Variants of a minibinder against a bacterial DUF4760 domain-containing protein

Target sequence: MITYNIDLSTSFISLLGFCIAITQLYNLNKQFKISVENQRRDSLKIVLEIESQMASRKVEFDKIAREIKEYNLNKDISEEKVNILIEYFDTAKENYFNSIDRLCYCINKNYLDDRDWKVEYRNVLKDLVTNYEDDFNAATPYRNIKKINEKWQDE

Starting binder sequence: NHDMDEVKAEFERRLEARLARVRTNDEFEAAVVALLDEAAERGPYQAFRMMGVLIRVALRRIEAVSSSLSPAERERREEIIREQLQRVLQAL

Modelled complex:
């Protein structure tokens, strides 16, 4: 009688332990899915911020380039006016190049998928390095652009 | 930016050296054009970066030899600088 009751109680406790283990495994899996979804959302936010910044800085760079081309110089030669134009252009260019270098940094560190970005930006990087050769010399501050461009031209 | 300052200083030294030997307006134009074209070999932007230096040095040289230039010769040299500035701005 007592042995039978102990055996039944042992089986019942084993079933409860199994159900608790299944419930805990289910809850752990649910918490893991939430964590993966949050990481995905954070990655998408970073992508949107990088793209928005690059687009905004490209618009300003193109705007200043157009203003320079449309600049109506009078007959007087002015070092001061030319230096102001150079300063505006340099500032907008550096802002744009820095935003692209951040993208290339993220690709280089595997925060962003190389293949996804190569399709759109391979020619953009090639054109930048070609047209602005002095900005991509051995002392360049844009080392991530230079590295990713070299990688993508070899592929 | 120390690297850009060094690039500008080297461009300035080369421009001064070439302009020191100039005797005619054709030689002046050739010197200015050649140095801007060398800068532009690294892309269309580099000549633009050098224009402030070019204007400063070229005008200083015109003033330094102004007693040996006719008014027409002086005016032609200033016009060469304007023509090159316009060419560089259009190339951007």

All structures and binding outcomes described here came from computation, not from experiment.

1. The first variant combined p.Leu59Val in binder helix 3 with p.Gln90Met in helix 4. Leu59 had grazed target Ile77, and Gln90 had no steady partner. The change was predicted to hurt binding severely, and the starting design remained the parent sequence. No reliable complex could be modelled, and the sparse original contacts did not explain the loss.

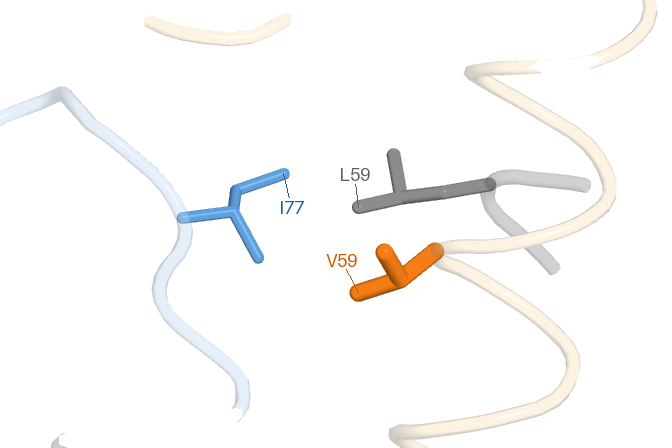
The p.Leu59Val mutation laid onto the parent pose near target Ile77, with the old side chain gray, the new one orange and the target residue blue. In every panel, a dashed line is a polar contact in that particular model; the text follows the consensus of the predictions, so the two can differ.

2. The mutation p.Gln46Arg replaced a helix 3 glutamine that hydrogen-bonded to target Asp134. It greatly strengthened predicted binding and was carried forward in the parent sequence. Arg46 formed a salt bridge with the same aspartate, and pairing that carboxylate with a positive charge instead of a neutral amide probably drove the gain. Among other adjustments, binder Met4 settled against target Asp134, binder Arg42 gave up its bridge to that residue, and binder Gln86 gained a hydrogen bond to the backbone of target Tyr71.

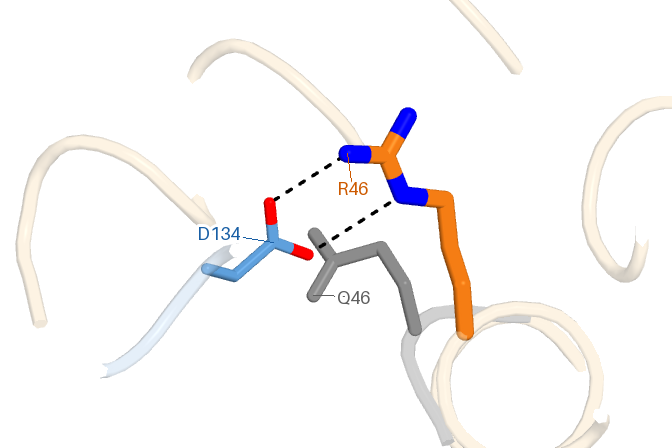
The p.Gln46Arg mutation beside target Asp134.

3. In helix 4, p.Leu89Ala shortened a leucine that rested against target Tyr71 and Leu73. The binder bearing it was predicted to engage the target far less tightly than the parent sequence did, and it was set aside. Ala89 touched target Ile68 instead, and the hydrogen bond from binder Gln86 to target Tyr71 disappeared. A lone methyl group was probably too small to cover this hydrophobic patch.

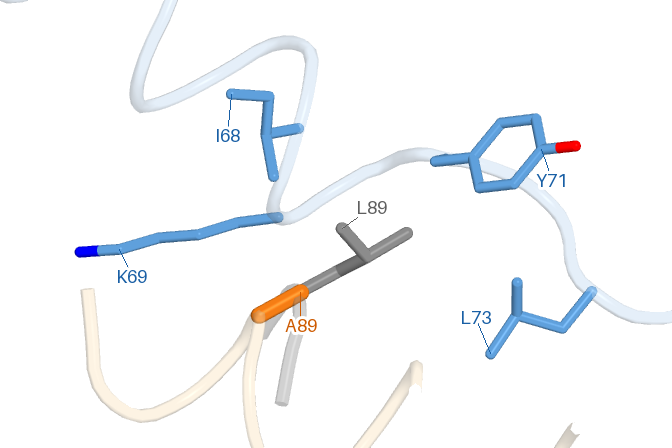
The p.Leu89Ala mutation with target Ile68, Lys69, Tyr71 and Leu73.

4. This variant paired p.Asn1Tyr at the binder's amino terminus with p.Arg82Ile in helix 4. Asn1 had brushed target Asp134, Asp135 and Asn137, while Arg82 lay against target Lys75 and Ile77. The change hurt predicted binding badly and was not kept. With no dependable model of the complex, the loss could not be traced to either mutation.

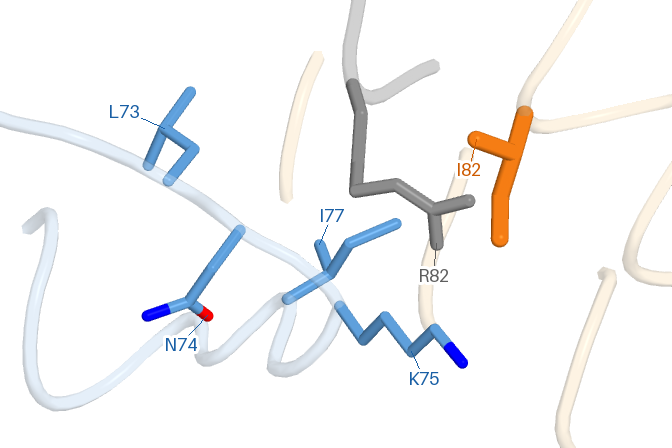
The p.Arg82Ile mutation laid onto the parent pose near target Leu73, Asn74, Lys75 and Ile77.

5. Next, p.Asn1His was combined with p.Gln86Arg. Binder Asn1 had only its glancing contacts, whereas Gln86 in helix 4 hydrogen-bonded to the backbone of target Tyr71 and Leu73. The pair left predicted binding about as it was, and the parent sequence stood. His1 found no steady partner, and Arg86 leaned on target Leu73 without the hydrogen bonds. Elsewhere, binder Arg49 lost its salt bridge to target Asp90, while binder Phe48 and Leu85 gained hydrophobic contacts, so gains and losses may have cancelled.

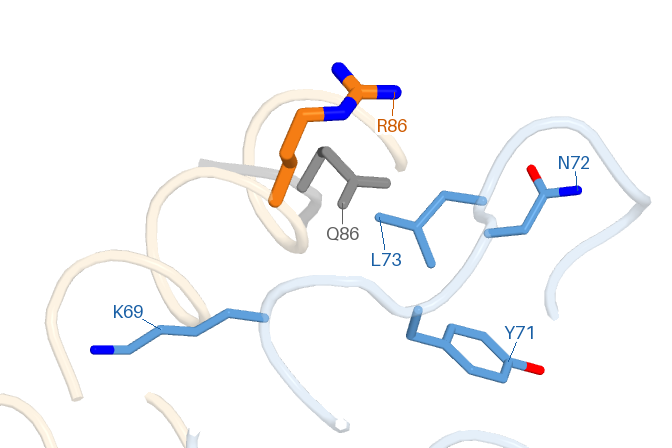
The p.Gln86Arg mutation with target Lys69, Tyr71, Asn72 and Leu73.

6. The mutations p.Arg56Phe and p.Arg82Lys replaced two binder arginines. Arg56 in helix 3 had packed against target Glu79 and formed a salt bridge with it, and Arg82 had contacted target Lys75 and Ile77. This binder was expected to hold the target far less tightly than the parent sequence did, and it was dropped. No credible pose emerged. An aromatic ring may have been a poor neighbor for the glutamate, but its effect could not be separated from that of the lysine.

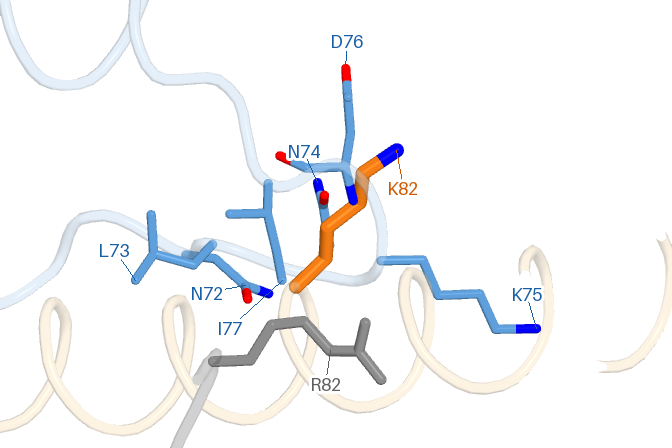
The p.Arg82Lys mutation laid onto the parent pose along the target stretch from Asn72 to Ile77.

7. Adjacent helix 3 residues were changed by p.Tyr45Leu and p.Arg46Val. Tyr45 had nestled against target Phe89, Lys93 and Tyr132 and hydrogen-bonded to target Asp90 and Lys93, while Arg46 bridged to target Asp134. The change sharply reduced predicted binding and was discarded. The binder could not be placed reliably. Aliphatic side chains can supply neither the hydrogen bonds nor the salt bridge, which was a likely cause, although each mutation's share was unknown.

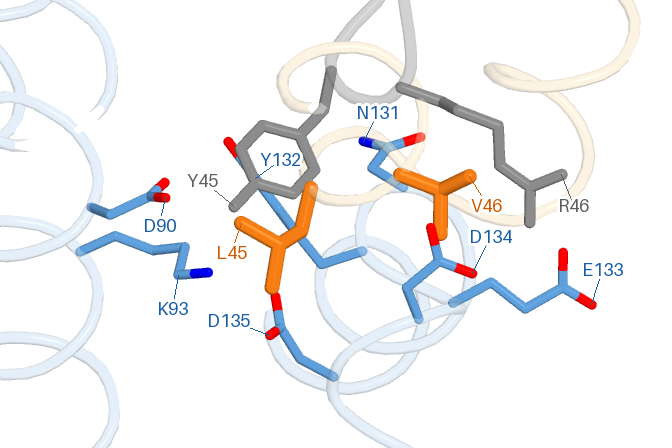
The p.Tyr45Leu and p.Arg46Val mutations laid onto the parent pose near target Asp90, Lys93, Tyr132 and Asp134.

8. In helix 4, p.Arg82Gln was joined by p.Gln90Asp. Arg82 had rested on target Lys75 and Ile77, and Gln90 just reached target Lys69. Together the mutations greatly weakened computed binding, so the parent sequence was retained. No trustworthy complex was obtained, and the original contacts offered no clear explanation.

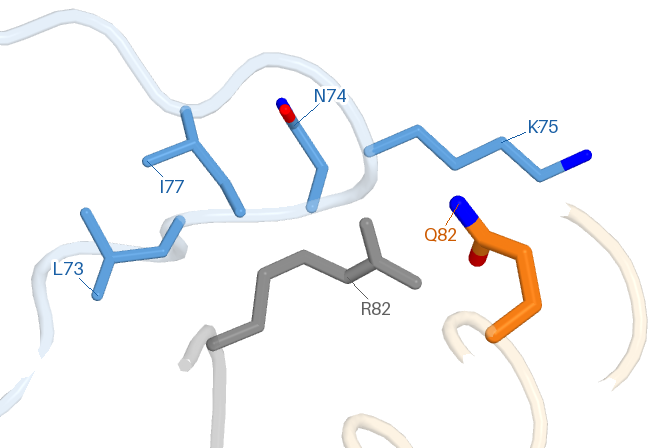
The p.Arg82Gln mutation laid onto the parent pose near target Leu73, Asn74, Lys75 and Ile77.

9. This variant carried p.Tyr45Ile and p.Gly52Leu in helix 3. Tyr45 had engaged target Phe89, Asp90, Lys93 and Tyr132, and Gly52 had skimmed target Glu79, Val82, Asn83 and Ile86. The binder was predicted to engage the target much less tightly than the parent sequence did, and neither mutation was kept. The pose shifted, leaving Ile45 against target Asn131 and Leu52 against target Ile86, and binder Arg46 lost its salt bridge. Removal of the tyrosine, the protruding leucine or both might have displaced the helix.

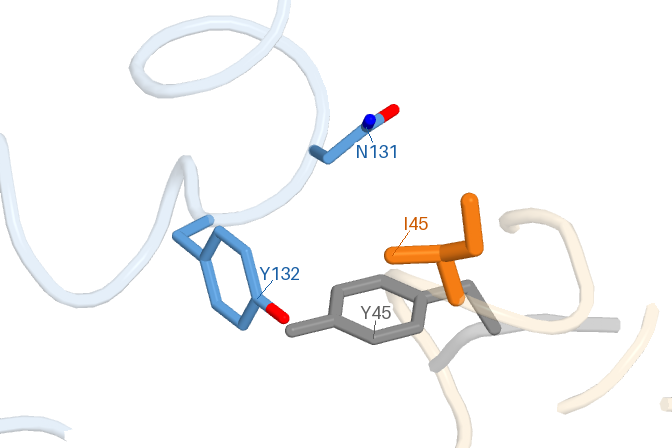
The p.Tyr45Ile mutation near target Asn131 and Tyr132, with the parent binder laid onto the new pose.

10. The single mutation p.Glu78Gln neutralized a helix 4 glutamate that made only faint contact with target Ile77. The change hurt predicted binding severely and was not adopted. The variant had no reliable pose. So light a contact did not account for the result, though the charge may have mattered indirectly.

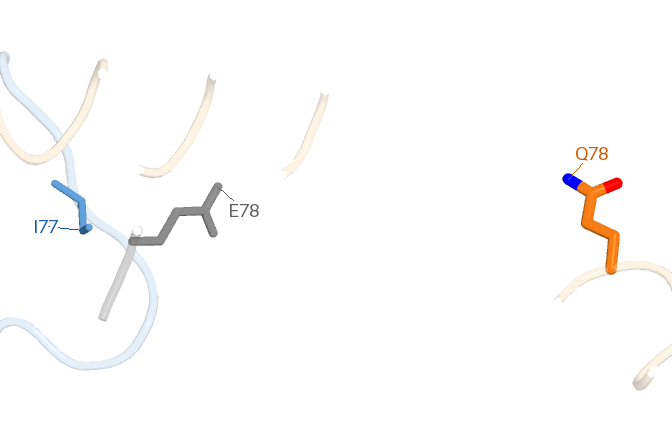
The p.Glu78Gln mutation laid onto the parent pose beside target Ile77.

11. Here p.Gly52Pro in helix 3 accompanied p.Leu85Phe in helix 4. Binder Gly52 had scarcely reached target Glu79, Val82, Asn83 and Ile86, and binder Leu85 had touched target Leu73. The pair strengthened predicted binding, and both mutations joined Arg46 in the parent sequence. Pro52 packed against the residues that glycine had only skimmed, while Phe85 spanned target Tyr71, Leu73, Val82 and Leu85. Binder Leu59 and Glu78 also closed onto target Ile77. Fuller nonpolar packing probably explained the gain, despite proline's tendency to strain helices, but neither mutation could be credited alone.

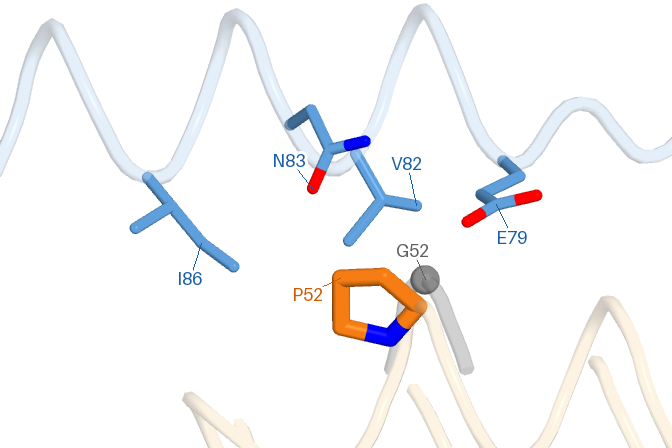
The p.Gly52Pro mutation with target Glu79, Val82, Asn83 and Ile86.

12. The mutations p.Arg82Gln and p.Leu89Ile both fell in helix 4. In the new parent sequence, Arg82 lay against target Leu73 and Ile77, and Leu89 against target Ile68. The binder bearing both was predicted to engage the target about as tightly as the parent sequence, which was retained. Gln82 still touched target Leu73 and hydrogen-bonded to target Asn72, while Ile89 contacted target Ile68 and Lys69. Isoleucine plausibly preserved the bulk that alanine had lacked. The earlier loss involving p.Arg82Gln may therefore have reflected its partner mutation or the older background.

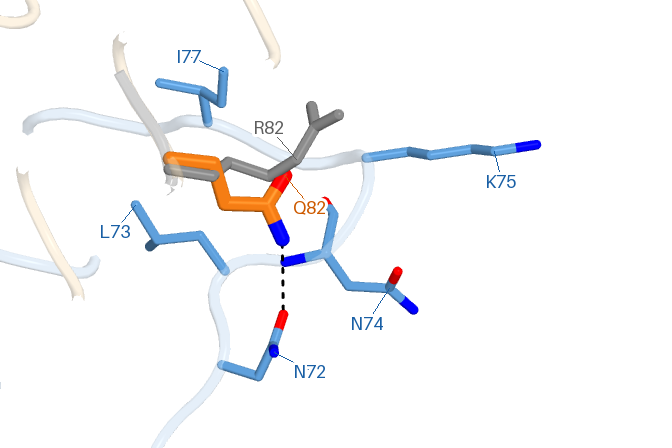
The p.Arg82Gln mutation with target Asn72, Leu73, Asn74, Lys75 and Ile77.

13. This variant combined p.Asp3Ser in helix 1 with p.Arg42Lys in helix 2. Asp3 had hydrogen-bonded to target Asn137, and Arg42 had formed a salt bridge with target Glu133. The change was roughly neutral for predicted binding and was not carried forward. Ser3 had no lasting contact, and Lys42 only brushed target Thr130, Asn131 and Glu133. Both original interactions seemed dispensable, perhaps because water competes well for polar groups at the edge of an interface.

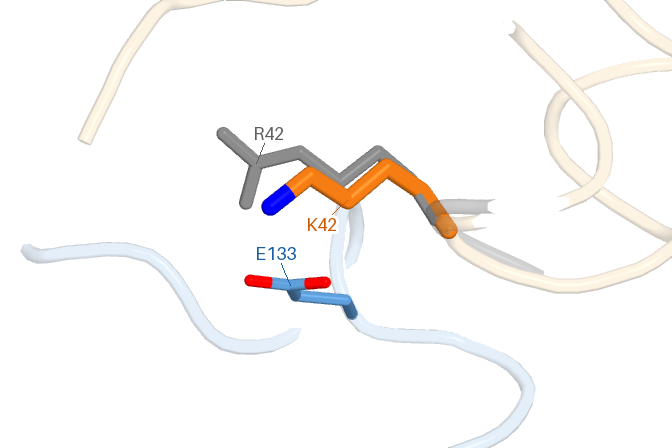
The p.Arg42Lys mutation beside target Glu133.

14. The mutation p.Arg42Ser was paired with p.Arg49Glu in helix 3. Binder Arg42 had bridged to target Glu133, while Arg49 lay across target Ile86 and formed a salt bridge with target Asp90. These mutations greatly weakened modelled binding and were rejected. No convincing pose was found. Repulsion between the new glutamate and target Asp90 was a plausible cause, although loss of the positive charge at binder position 42 could have contributed.

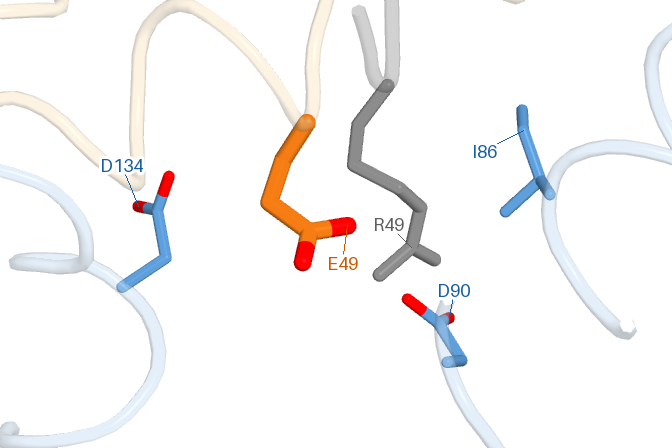
The p.Arg49Glu mutation laid onto the parent pose near target Ile86, Asp90 and Asp134.

15. Next came p.Arg56Ala with p.Gln90Tyr. Binder Arg56 had formed a salt bridge with target Glu79, and binder Gln90 had packed against target Lys69 and hydrogen-bonded to its backbone. The variant was expected to bind about as tightly as the parent sequence, which stayed in place. Ala56 and Tyr90 made only slight contact with those partners, so neither polar interaction appeared essential. Loss of this salt bridge alone was thus unlikely to explain variant 6.

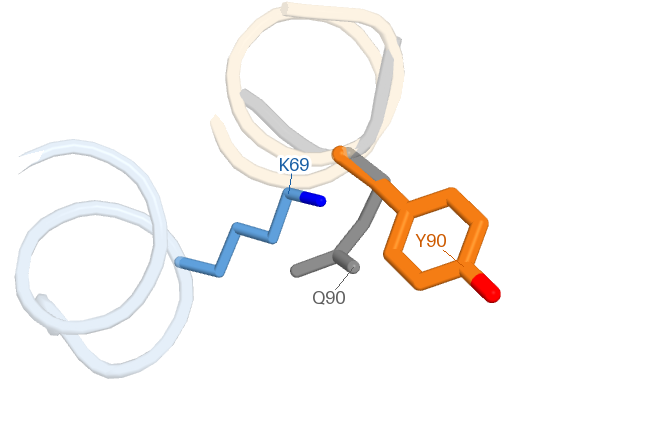
The p.Gln90Tyr mutation beside target Lys69.

16. In helix 4, p.Arg82Leu was combined with p.Gln90Trp. Arg82 had contacted target Leu73 and Ile77, and Gln90 had engaged target Lys69. The pair left predicted binding essentially unchanged and was not kept. Leu82 packed against target Leu73, Lys75 and Ile77, while Trp90 merely grazed target Lys69. In this background, binder position 82 apparently could pack against the target loop without a positive charge.

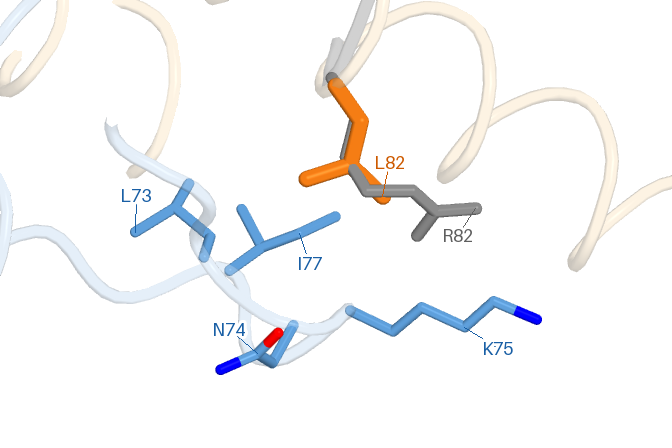
The p.Arg82Leu mutation with target Leu73, Asn74, Lys75 and Ile77.

The best design overall was variant 11, which carried p.Gln46Arg, p.Gly52Pro and p.Leu85Phe. It ranked far above the starting design in predicted binding, and its interface was modelled with confidence.

Final binder sequence: NHDMDEVKAEFERRLEARLARVRTNDEFEAAVVALLDEAAERGPYRAFRMMPVLIRVALRRIEAVSSSLSPAERERREEIIREQFQRVLQAL

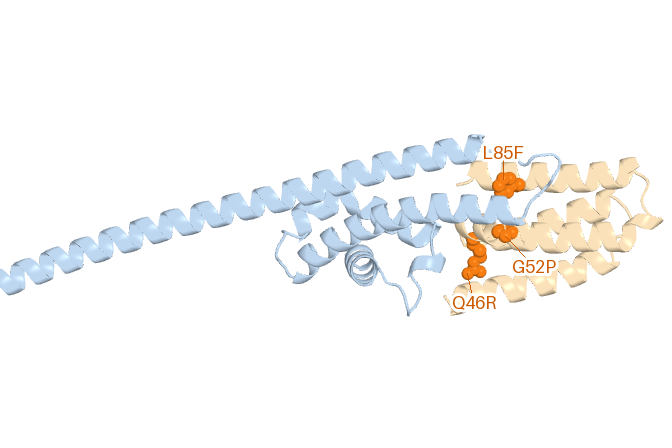
The whole final complex, with the target pale blue, the binder pale orange and the side chains that differ from the start shown as orange spheres.

The predictions favored a binder that met this target mainly through helices 3 and 4. Facing the acidic surface, they favored arginine at binder position 46 for target Asp134, the only gain isolated by a single mutation. Paired mutations also supported keeping binder Arg49 opposite target Asp90, and binder Tyr45 for both aromatic packing and hydrogen bonds. Facing the hydrophobic surface formed by target Ile68, Tyr71, Leu73, Val82, Leu85 and Ile86, they favored binder Pro52 and Phe85 together, with leucine or isoleucine at position 89.

In the best design, binder positions 3, 42, 56, 82 and 90 each tolerated some substitution, although every variant altering position 82 in the earlier background had fared badly. The predictions argued directly against alanine at binder position 89 and glutamine at 78. On the less certain evidence of paired mutations, they also disfavored aliphatic residues at 45 and 46, leucine at 52, phenylalanine at 56, valine at 59 and a negative charge at 49 or 90.